The target was a transcription factor zinc-finger domain-containing protein from Gammaproteobacteria.

Target sequence: MHLNPPYFRKENNVQCTSCEQGQLVGSHLAPLLPTKSCSHCGGHFFYLADYLRWLEQAPKPTAIDSEIEANETNKAMLCPVSGRLMRKYRITHTQPHKVDLSTSVNGIWLDKGEWELLEQEGLSLVLNKIFTDPWQRNIRLGKTSEVLKAQYQAKFGDQTYQKMQALRQEIHDSEQKAELLAYLVAEDPYSVT

Starting minibinder sequence: SRRAIRRVIRKFRRNVRGRIADWRQAVRESPDEEFSSEEHLQEGLAKTRNRFARELRAAIAAL

Computed backbone of the complex, before any changes:
């Protein structure tokens, strides 16, 4: 029997490559999801294989309704196992936080608090999809939408933009959308000539 | 020992080659991502050089 419950190894020699001040010690992100967590900064390193095995248990996300204090790092990070450079991936277009992937060992790094953010966002069960091209492309599209909104806001000014956005919503929600648009664009909607 | 110093140097060379290879693959697979930028490559190489310097100093101090 070569397959046992996940074997947790205590390794006092693995240095954290994020803060460079702590050591990665055995822990868990959730029941049956083993991680190595930094004793100093609180970040987490875990393997994709362990995550996928955890998913097979049909886990229920923890309900988190409080504010989450999560660290954010934008600096390059070396994989604590391989020493190779990790890839940073955005989680959503509305959050600046990124997860790190080690393609050399298929390992994942999360800064302190980022697992809880994933749970609060309803994303802890789809973490493996975040690394895919379709997911990252959708993030880029969402960022484009925010840029366009900011451009209209700057072009029209805040007050005019807010009025037009509200009017736009009312027209698009109306069963008389076409008639409302025609009324607005007509130079004189009260004239028959 | 001198053996430890040679081990540190070999590790550095391997890590530099690995970062460049990883970056080339990232550019092929995901050219629009930040981790495919030359800036990301240079950041990674800088971290590799800093770690090498620390490890080399420690190996020399242990002589």
């Amino acid at each position: 029997m070569h397959l046992n419950p996940p074997y947790f190894r205590k390794e006092n020699n693995v240095q954290c490559t994020s803060c460079e001040q702590g050591q990665l010690v055995g822990s868990h992100l959730a029941p049956l999801l083993p991680t190595k967590s930094c004793s100093h900064c609180g970040g987490h390193f875990f393997y994709l294989a362990d995550y996928l095995r955890w998913l097979e248990q049909a886990p229920k996300p923890t309900a988190i309704d409080s504010e989450i204090e999560a660290n954010e790092t934008n600096k390059a990070m070396l994989c604590p196992v391989s020493g190779r450079l990790m890839r940073k991936y955005r989680i959503t277009h509305t959050q600046p936080h990124k997860v790190d992937l080690s393609t050399s060992v298929n390992g994942i790094w999360l800064d302190k608090g980022e697992w809880e953010l994933l749970e609060q966002e309803g994303l802890s069960l789809v973490l493996n999809k975040i690394f895919t091209d379709p997911w990252q492309r959708n993030i880029r599209l969402g960022k484009t939408s925010e840029v366009l909104k900011a451009q209209y806001q700057a072009k029209f000014g805040d007050q005019t933009y807010q009025k037009m956005q509200a009017l736009r919503q009312e027209i698009h929600d109306s069963e008389q959308k076409a008639e409302l648009l025609a009324y607005l664009v007509a130079e004189d909607p009260y004239s028959v000539t | 020992s001198r053996r430890a110093i040679r081990r540190v140097i070999r590790k550095f060379r391997r890590n530099v080659r690995g970062r460049i290879a990883d970056w080339r693959q990232a550019v092929r697979e995901s050219p629009d991502e930040e981790f495919s930028s030359e800036e990301h490559l240079q950041e990674g190489l800088a971290k590799t050089r800093n770690r090498f310097a620390r490890e080399l100093r420690a190996a020399i101090a242990a002589l």

All structures and binding outcomes were computed predictions, not measurements.

## Mutant 1: D32E

The starting design was the first template, the design to beat. D32E lengthened a binder loop aspartate that grazed target R140. Modelled with the target, the mutant seemed a weaker binder. It had no reliable pose, so the cost of this conservative swap went unexplained.

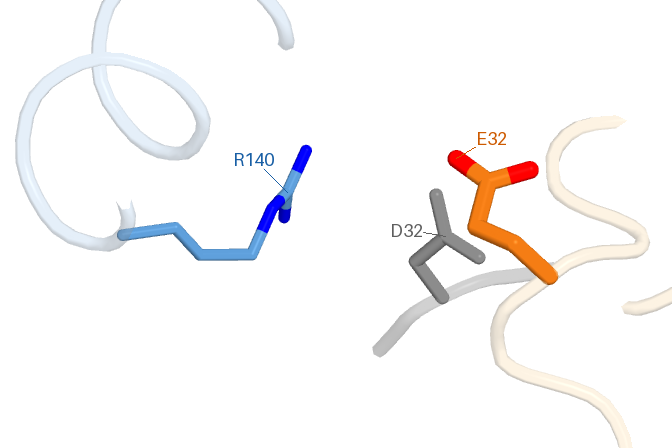
D32E laid onto the template's pose near target R140, with the old side chain gray, the new one orange and target residues blue. Here and below, any dashes link polar atoms that lie close in one sampled model; only those that persist from model to model count as bonds in the text.

## Mutant 2: Q25M

Q25M replaced a glutamine in binder helix 1 that lightly touched target R87. The swap was a predicted loss for binding. Methionine could not be placed with confidence; a polar side chain may have been a better neighbor for the arginine.

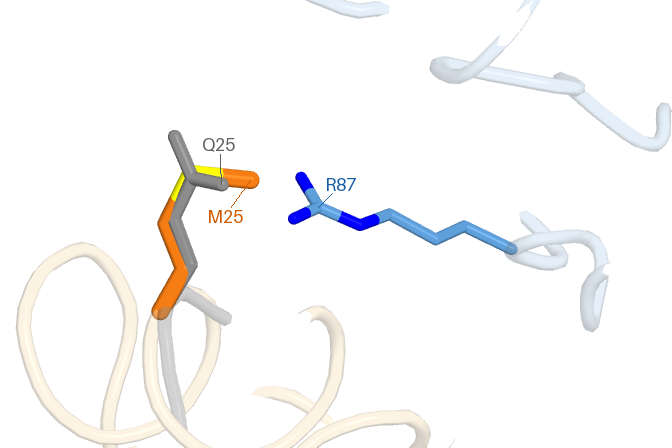
Q25M laid onto the template's pose near target R87.

## Mutant 3: H40F

In binder helix 2, H40 rested on target L85 and hydrogen-bonded to the backbone of target M86. With H40F, the binder was predicted to grip worse. No dependable pose emerged. Phenylalanine cannot form that hydrogen bond, but whether this caused the setback was unclear.

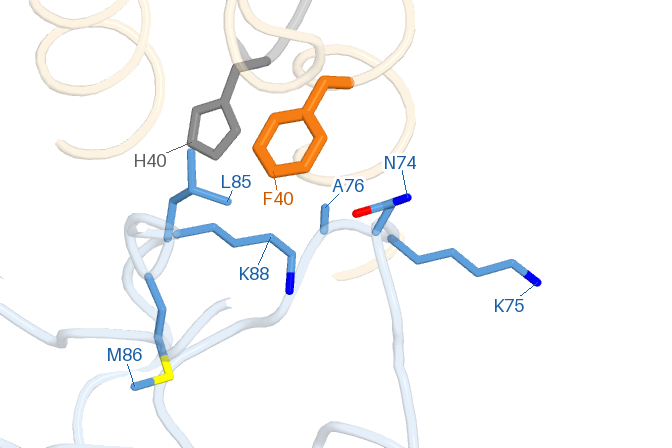
H40F with target N74, K75, A76, L85, M86 and K88.

## Mutant 4: R51N

Binder R51, in helix 2, brushed target T17 and L78. With R51N applied, modelled binding was reduced. The mutant's position was uncertain, and such faint original contacts offered little explanation.

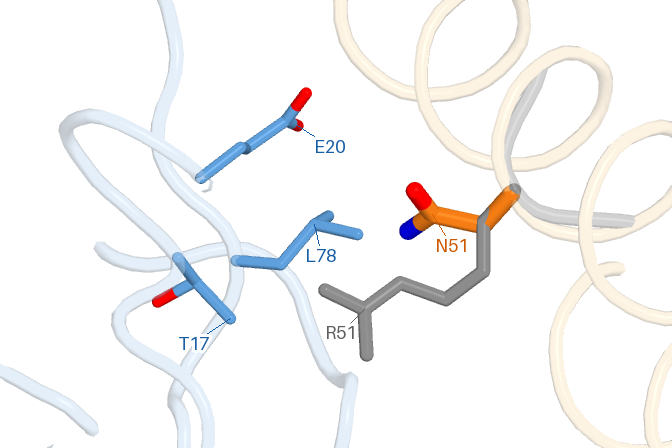
R51N laid onto the template's pose near target T17, E20 and L78.

## Mutant 5: G44A

G44A added a methyl group to binder helix 2, where glycine scarcely reached target A76, L78 and L85. The swap made the binder stickier in the prediction, and this mutant became the template. A44 settled against target L85, and binder K47 gained a hydrogen bond to the target's T17 backbone, although binder H40 lost its bond to target M86. The methyl probably filled a small hydrophobic gap and may also have steadied the helix.

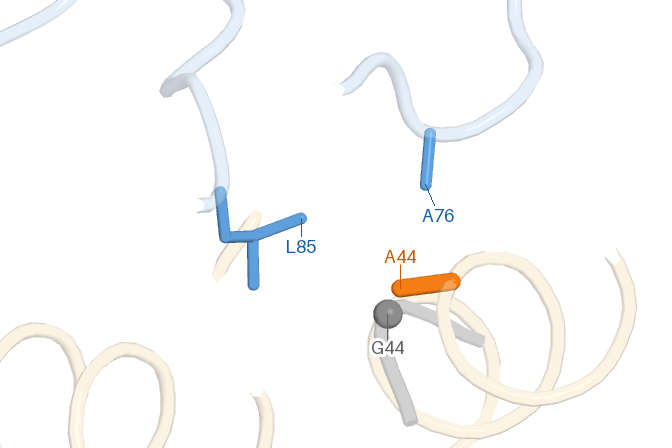
G44A with target A76 and L85.

## Mutant 6: F35W

F35W enlarged a ring in the binder loop that lay against target R87, K88 and Y89. The modelled mutant appeared to bind more weakly. Tryptophan met target K88 and K98, while binder E33 lost its salt bridge to target R140 and binder A44 left target L85. The larger ring probably could not fit without disturbing other contacts.

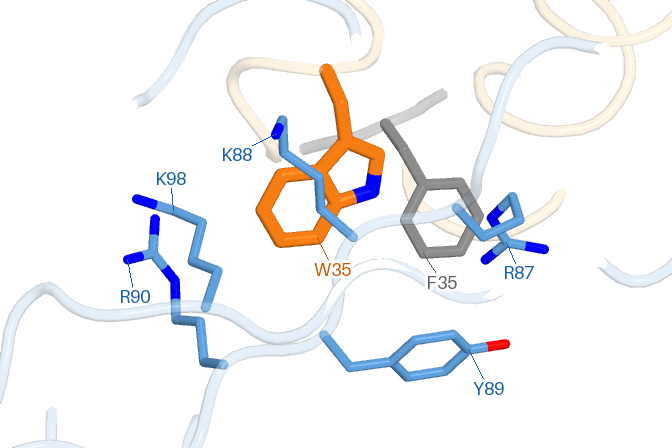
F35W with target R87, K88, Y89, R90 and K98.

## Mutant 7: A26E

A26E put an acid in binder helix 1, where alanine just reached target R87. The computed result was a loss for binding. Glutamate only skimmed target R87 and K88, and the pose shifted, costing binder D22 its hydrogen bond to the target's L85 backbone. The new charge apparently upset existing contacts without earning a salt bridge of its own.

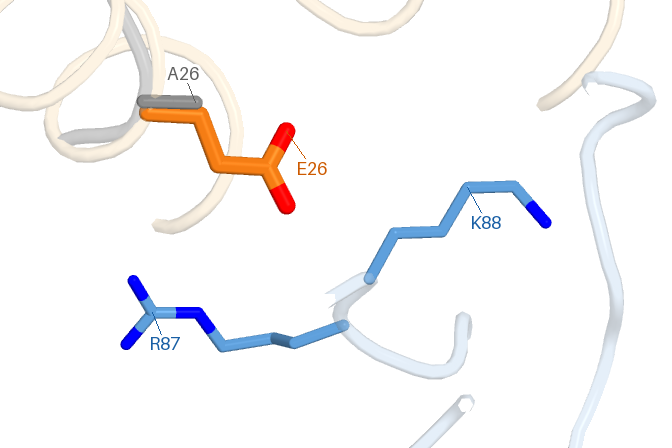
A26E near target R87 and K88, with the template laid onto the new pose.

## Mutant 8: G18N

Binder G18, in helix 1, had no lasting contact with the target. With G18N, the binder was expected to grip better, and the swap joined G44A in the template. Asparagine lay against target R84. This added contact, perhaps helped by replacing a flexible glycine, seemed to outweigh the closer approach of binder R19 to the like charge of target R84.

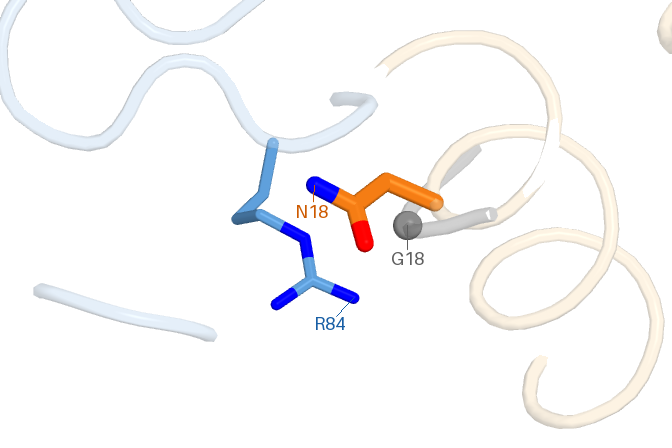
G18N with target R84.

## Mutant 9: E33G

In the binder loop, E33 leaned on target Q136 and formed a salt bridge with target R140. With E33G applied, predicted binding fell sharply. Glycine held no steady contact, and binder D32, F35 and A44 lost their packing against target R140, Y89 and L85, respectively. Removing the side chain probably both detached and loosened the loop.

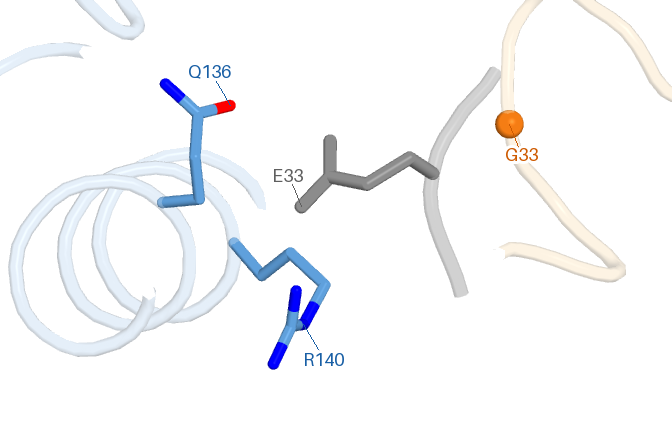
E33G with target Q136 and R140.

## Mutant 10: E29Y

E29Y replaced the glutamate in binder helix 1 that formed a salt bridge with target R87. The swap left the modelled binder far less sticky. Tyrosine found no stable partner, which suggested that the arginine needed an opposite charge here and that an aromatic ring was no substitute.

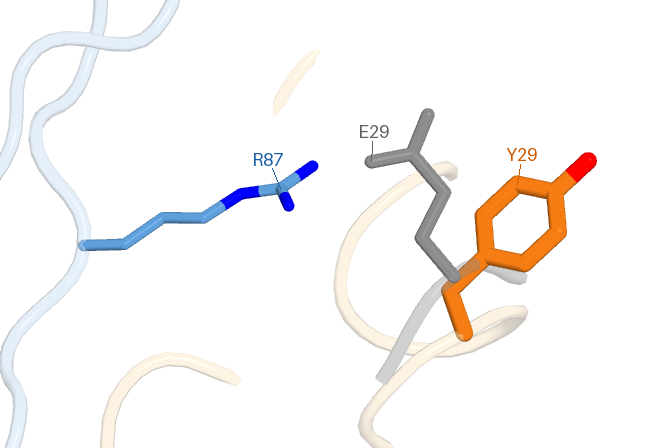
E29Y with target R87.

## Mutant 11: A26Q

A26Q placed a neutral amide in binder helix 1, where alanine grazed target R87. In the predicted complex, the mutant seemed a weaker binder. Glutamine hardly engaged target R87 and K88, and despite gains elsewhere, binder E33 lost its bridge to target R140. Since glutamate had also fared worse, long polar side chains seemed ill suited here, charged or not.

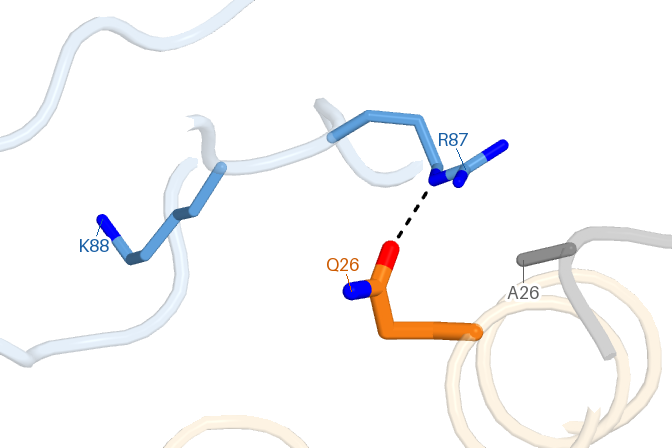
A26Q with target R87 and K88.

## Mutant 12: E33D, H40W and R51H

E33D shortened the binder loop acid that contacted target Q136 and R140. In helix 2, H40W enlarged a ring resting on target A76 and L85, and R51H replaced an arginine that brushed target Q15 and E20. Together they were a heavy predicted loss for binding. No trustworthy pose resulted. A shorter reach toward target R140 or an oversized ring might have contributed, but no single swap could be blamed.

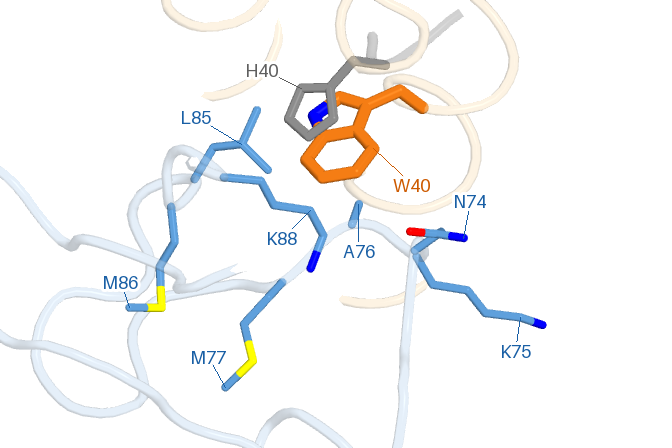
H40W with target N74, K75, A76, M77, L85, M86 and K88.

## Mutant 13: A26W, K47R and R51N

A26W, K47R and R51N altered lightly engaged binder positions: A26 in helix 1 lay near target R87, while in helix 2, K47 skimmed target T17, S18, E20, A76 and M77, and R51 grazed target Q15 and E20. The mutant was predicted to grip about the same, and the template was unchanged.

Tryptophan covered target L85 and R87. The new arginine hydrogen-bonded to the target backbone at T17, S18 and A76, bridged to E20 and lay against L78, whereas asparagine only brushed target E20 and L78. Binder D22, however, lost its packing and backbone hydrogen bond, which may have cancelled the gains.

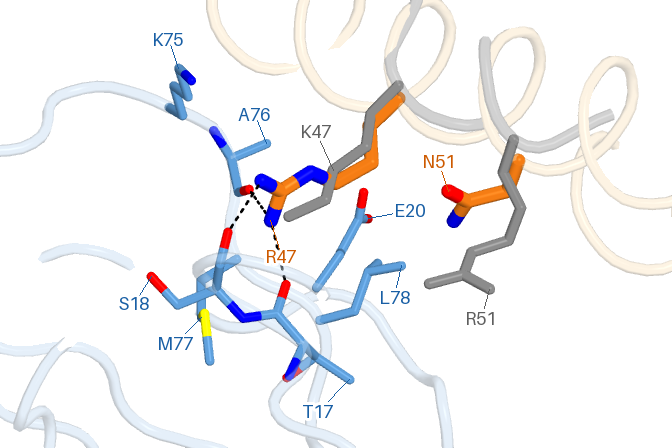
K47R and R51N with target T17, S18, E20, K75, A76, M77 and L78.

## Mutant 14: F35W

F35W recurred on the template that now carried G18N, with the loop phenylalanine still against target R87, K88 and Y89. With the swap applied, computed binding was greatly reduced. Tryptophan contacted target K88, R90 and K98, and binder E33 traded its bridge with target R140 for one with R90. Again, the extra bulk seemed to displace the loop.

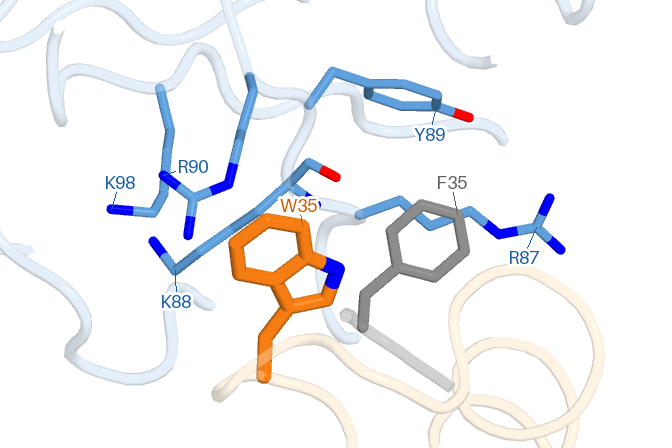
F35W with target R87, K88, Y89, R90 and K98.

## Mutant 15: D22Y

Binder D22, in helix 1, nestled against target R84 and L85, forming a salt bridge with the first and a hydrogen bond to the backbone of the second. D22Y rendered the binder far less sticky in the prediction. No convincing pose remained, presumably because a bulky, neutral ring could not stand in for a compact carboxylate.

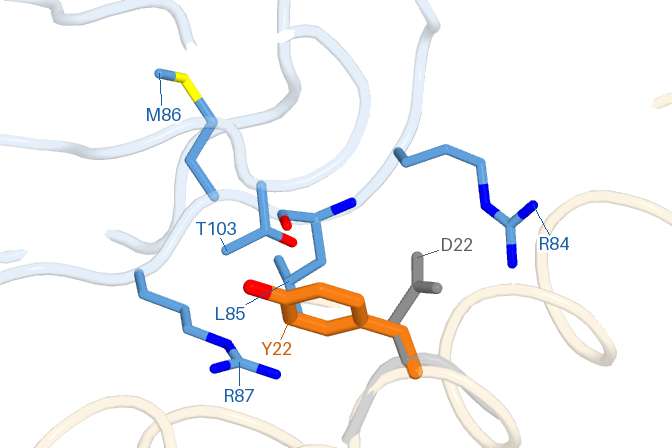
D22Y laid onto the template's pose near target R84, L85, M86, R87 and T103.

## Mutant 16: D22Q

D22Q exchanged the same aspartate, the partner of target R84 and L85, for a longer, neutral amide. As modelled, the mutant seemed a far weaker binder. Its placement was again uncertain. Polarity alone was apparently insufficient without aspartate's charge or length.

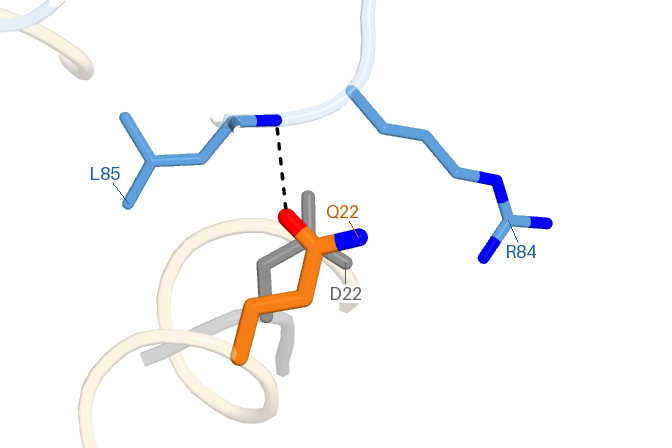
D22Q with target R84 and L85.

## Mutant 17: R19V, E34D and H40F

R19V removed an arginine in binder helix 1 that lay on target L78, hydrogen-bonded to the target's G83 backbone and sat near the like charge of target R84. E34D shortened a loop acid bridged to target K98 and K143. H40F replaced the helix 2 histidine resting on target A76 and L85. The combination was a large predicted gain for binding and became the template.

In a shifted pose, phenylalanine nestled among target K75, A76, L85 and K88. Valine only brushed target L78, G83 and L85, and aspartate grazed target N74. Binder W23 now met target L85, and binder A26 and S30 engaged target R87, although binder E33 lost its bridge to target R140. Less charge repulsion and broader nonpolar packing may have helped, but no swap could be credited separately. H40F alone had fared worse in the starting design, so its effect probably depended on its surroundings.

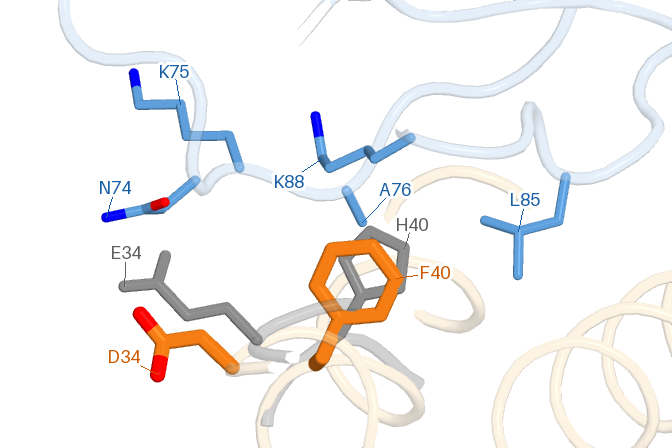
H40F and E34D near target N74, K75, A76, L85 and K88, with the earlier template laid onto the new pose.

## Mutant 18: D22N

D22N kept the size but removed the charge of the binder aspartate that still bridged to target R84 and held target L85 through packing and a backbone hydrogen bond. The mutant was predicted to grip worse and was set aside. Asparagine lay against target R87 instead, and binder W23, A26 and S30 lost their new contacts. As with tyrosine and glutamine, the missing negative charge was a likely cause.

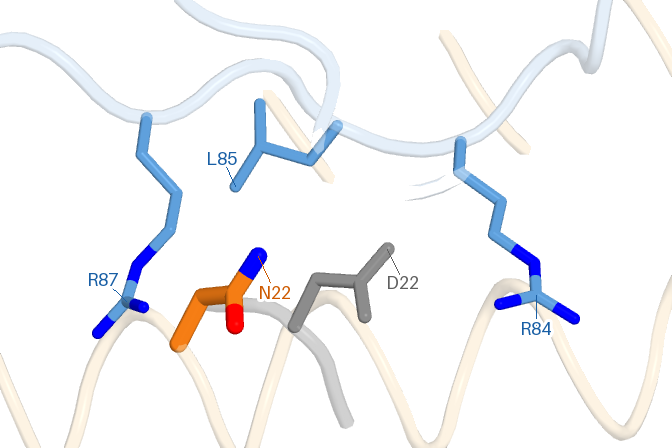
D22N with target R84, L85 and R87.

## What the predictions favored

The best design was mutant 17, carrying G18N, R19V, E34D, H40F and G44A. Its interface was confidently modelled, and it was predicted to bind far better than the start.

Final sequence: SRRAIRRVIRKFRRNVRNVIADWRQAVRESPDEDFSSEEFLQEALAKTRNRFARELRAAIAAL

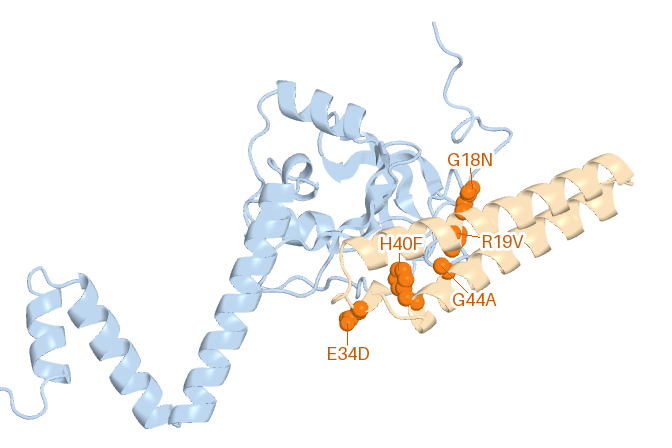
The final complex, with the target pale blue, the binder pale orange and side chains that differ from the start as orange spheres.

The predictions favored acids facing the target's arginines: a short aspartate at binder position 22 for R84 and the L85 backbone, and glutamate at 29 for R87, supported by the polar binder residues N18 and S30. Around target L85 they favored nonpolar packing from binder W23, a small A44 and, in the company of the other retained swaps, F40. Binder F35 lay against target K88. Along helix 2, binder E43 and K47 offered hydrogen bonds to the target backbone, while binder N50 and R54 met target E20 and Q15.

The predictions disfavored neutral replacements for binder D22 or E29, glycine at 33, tryptophan at 35 and long polar side chains at 26. Even lightly engaged positions were sensitive, as the single swaps Q25M, D32E and R51N showed, and added contacts often brought no predicted benefit when they displaced established ones.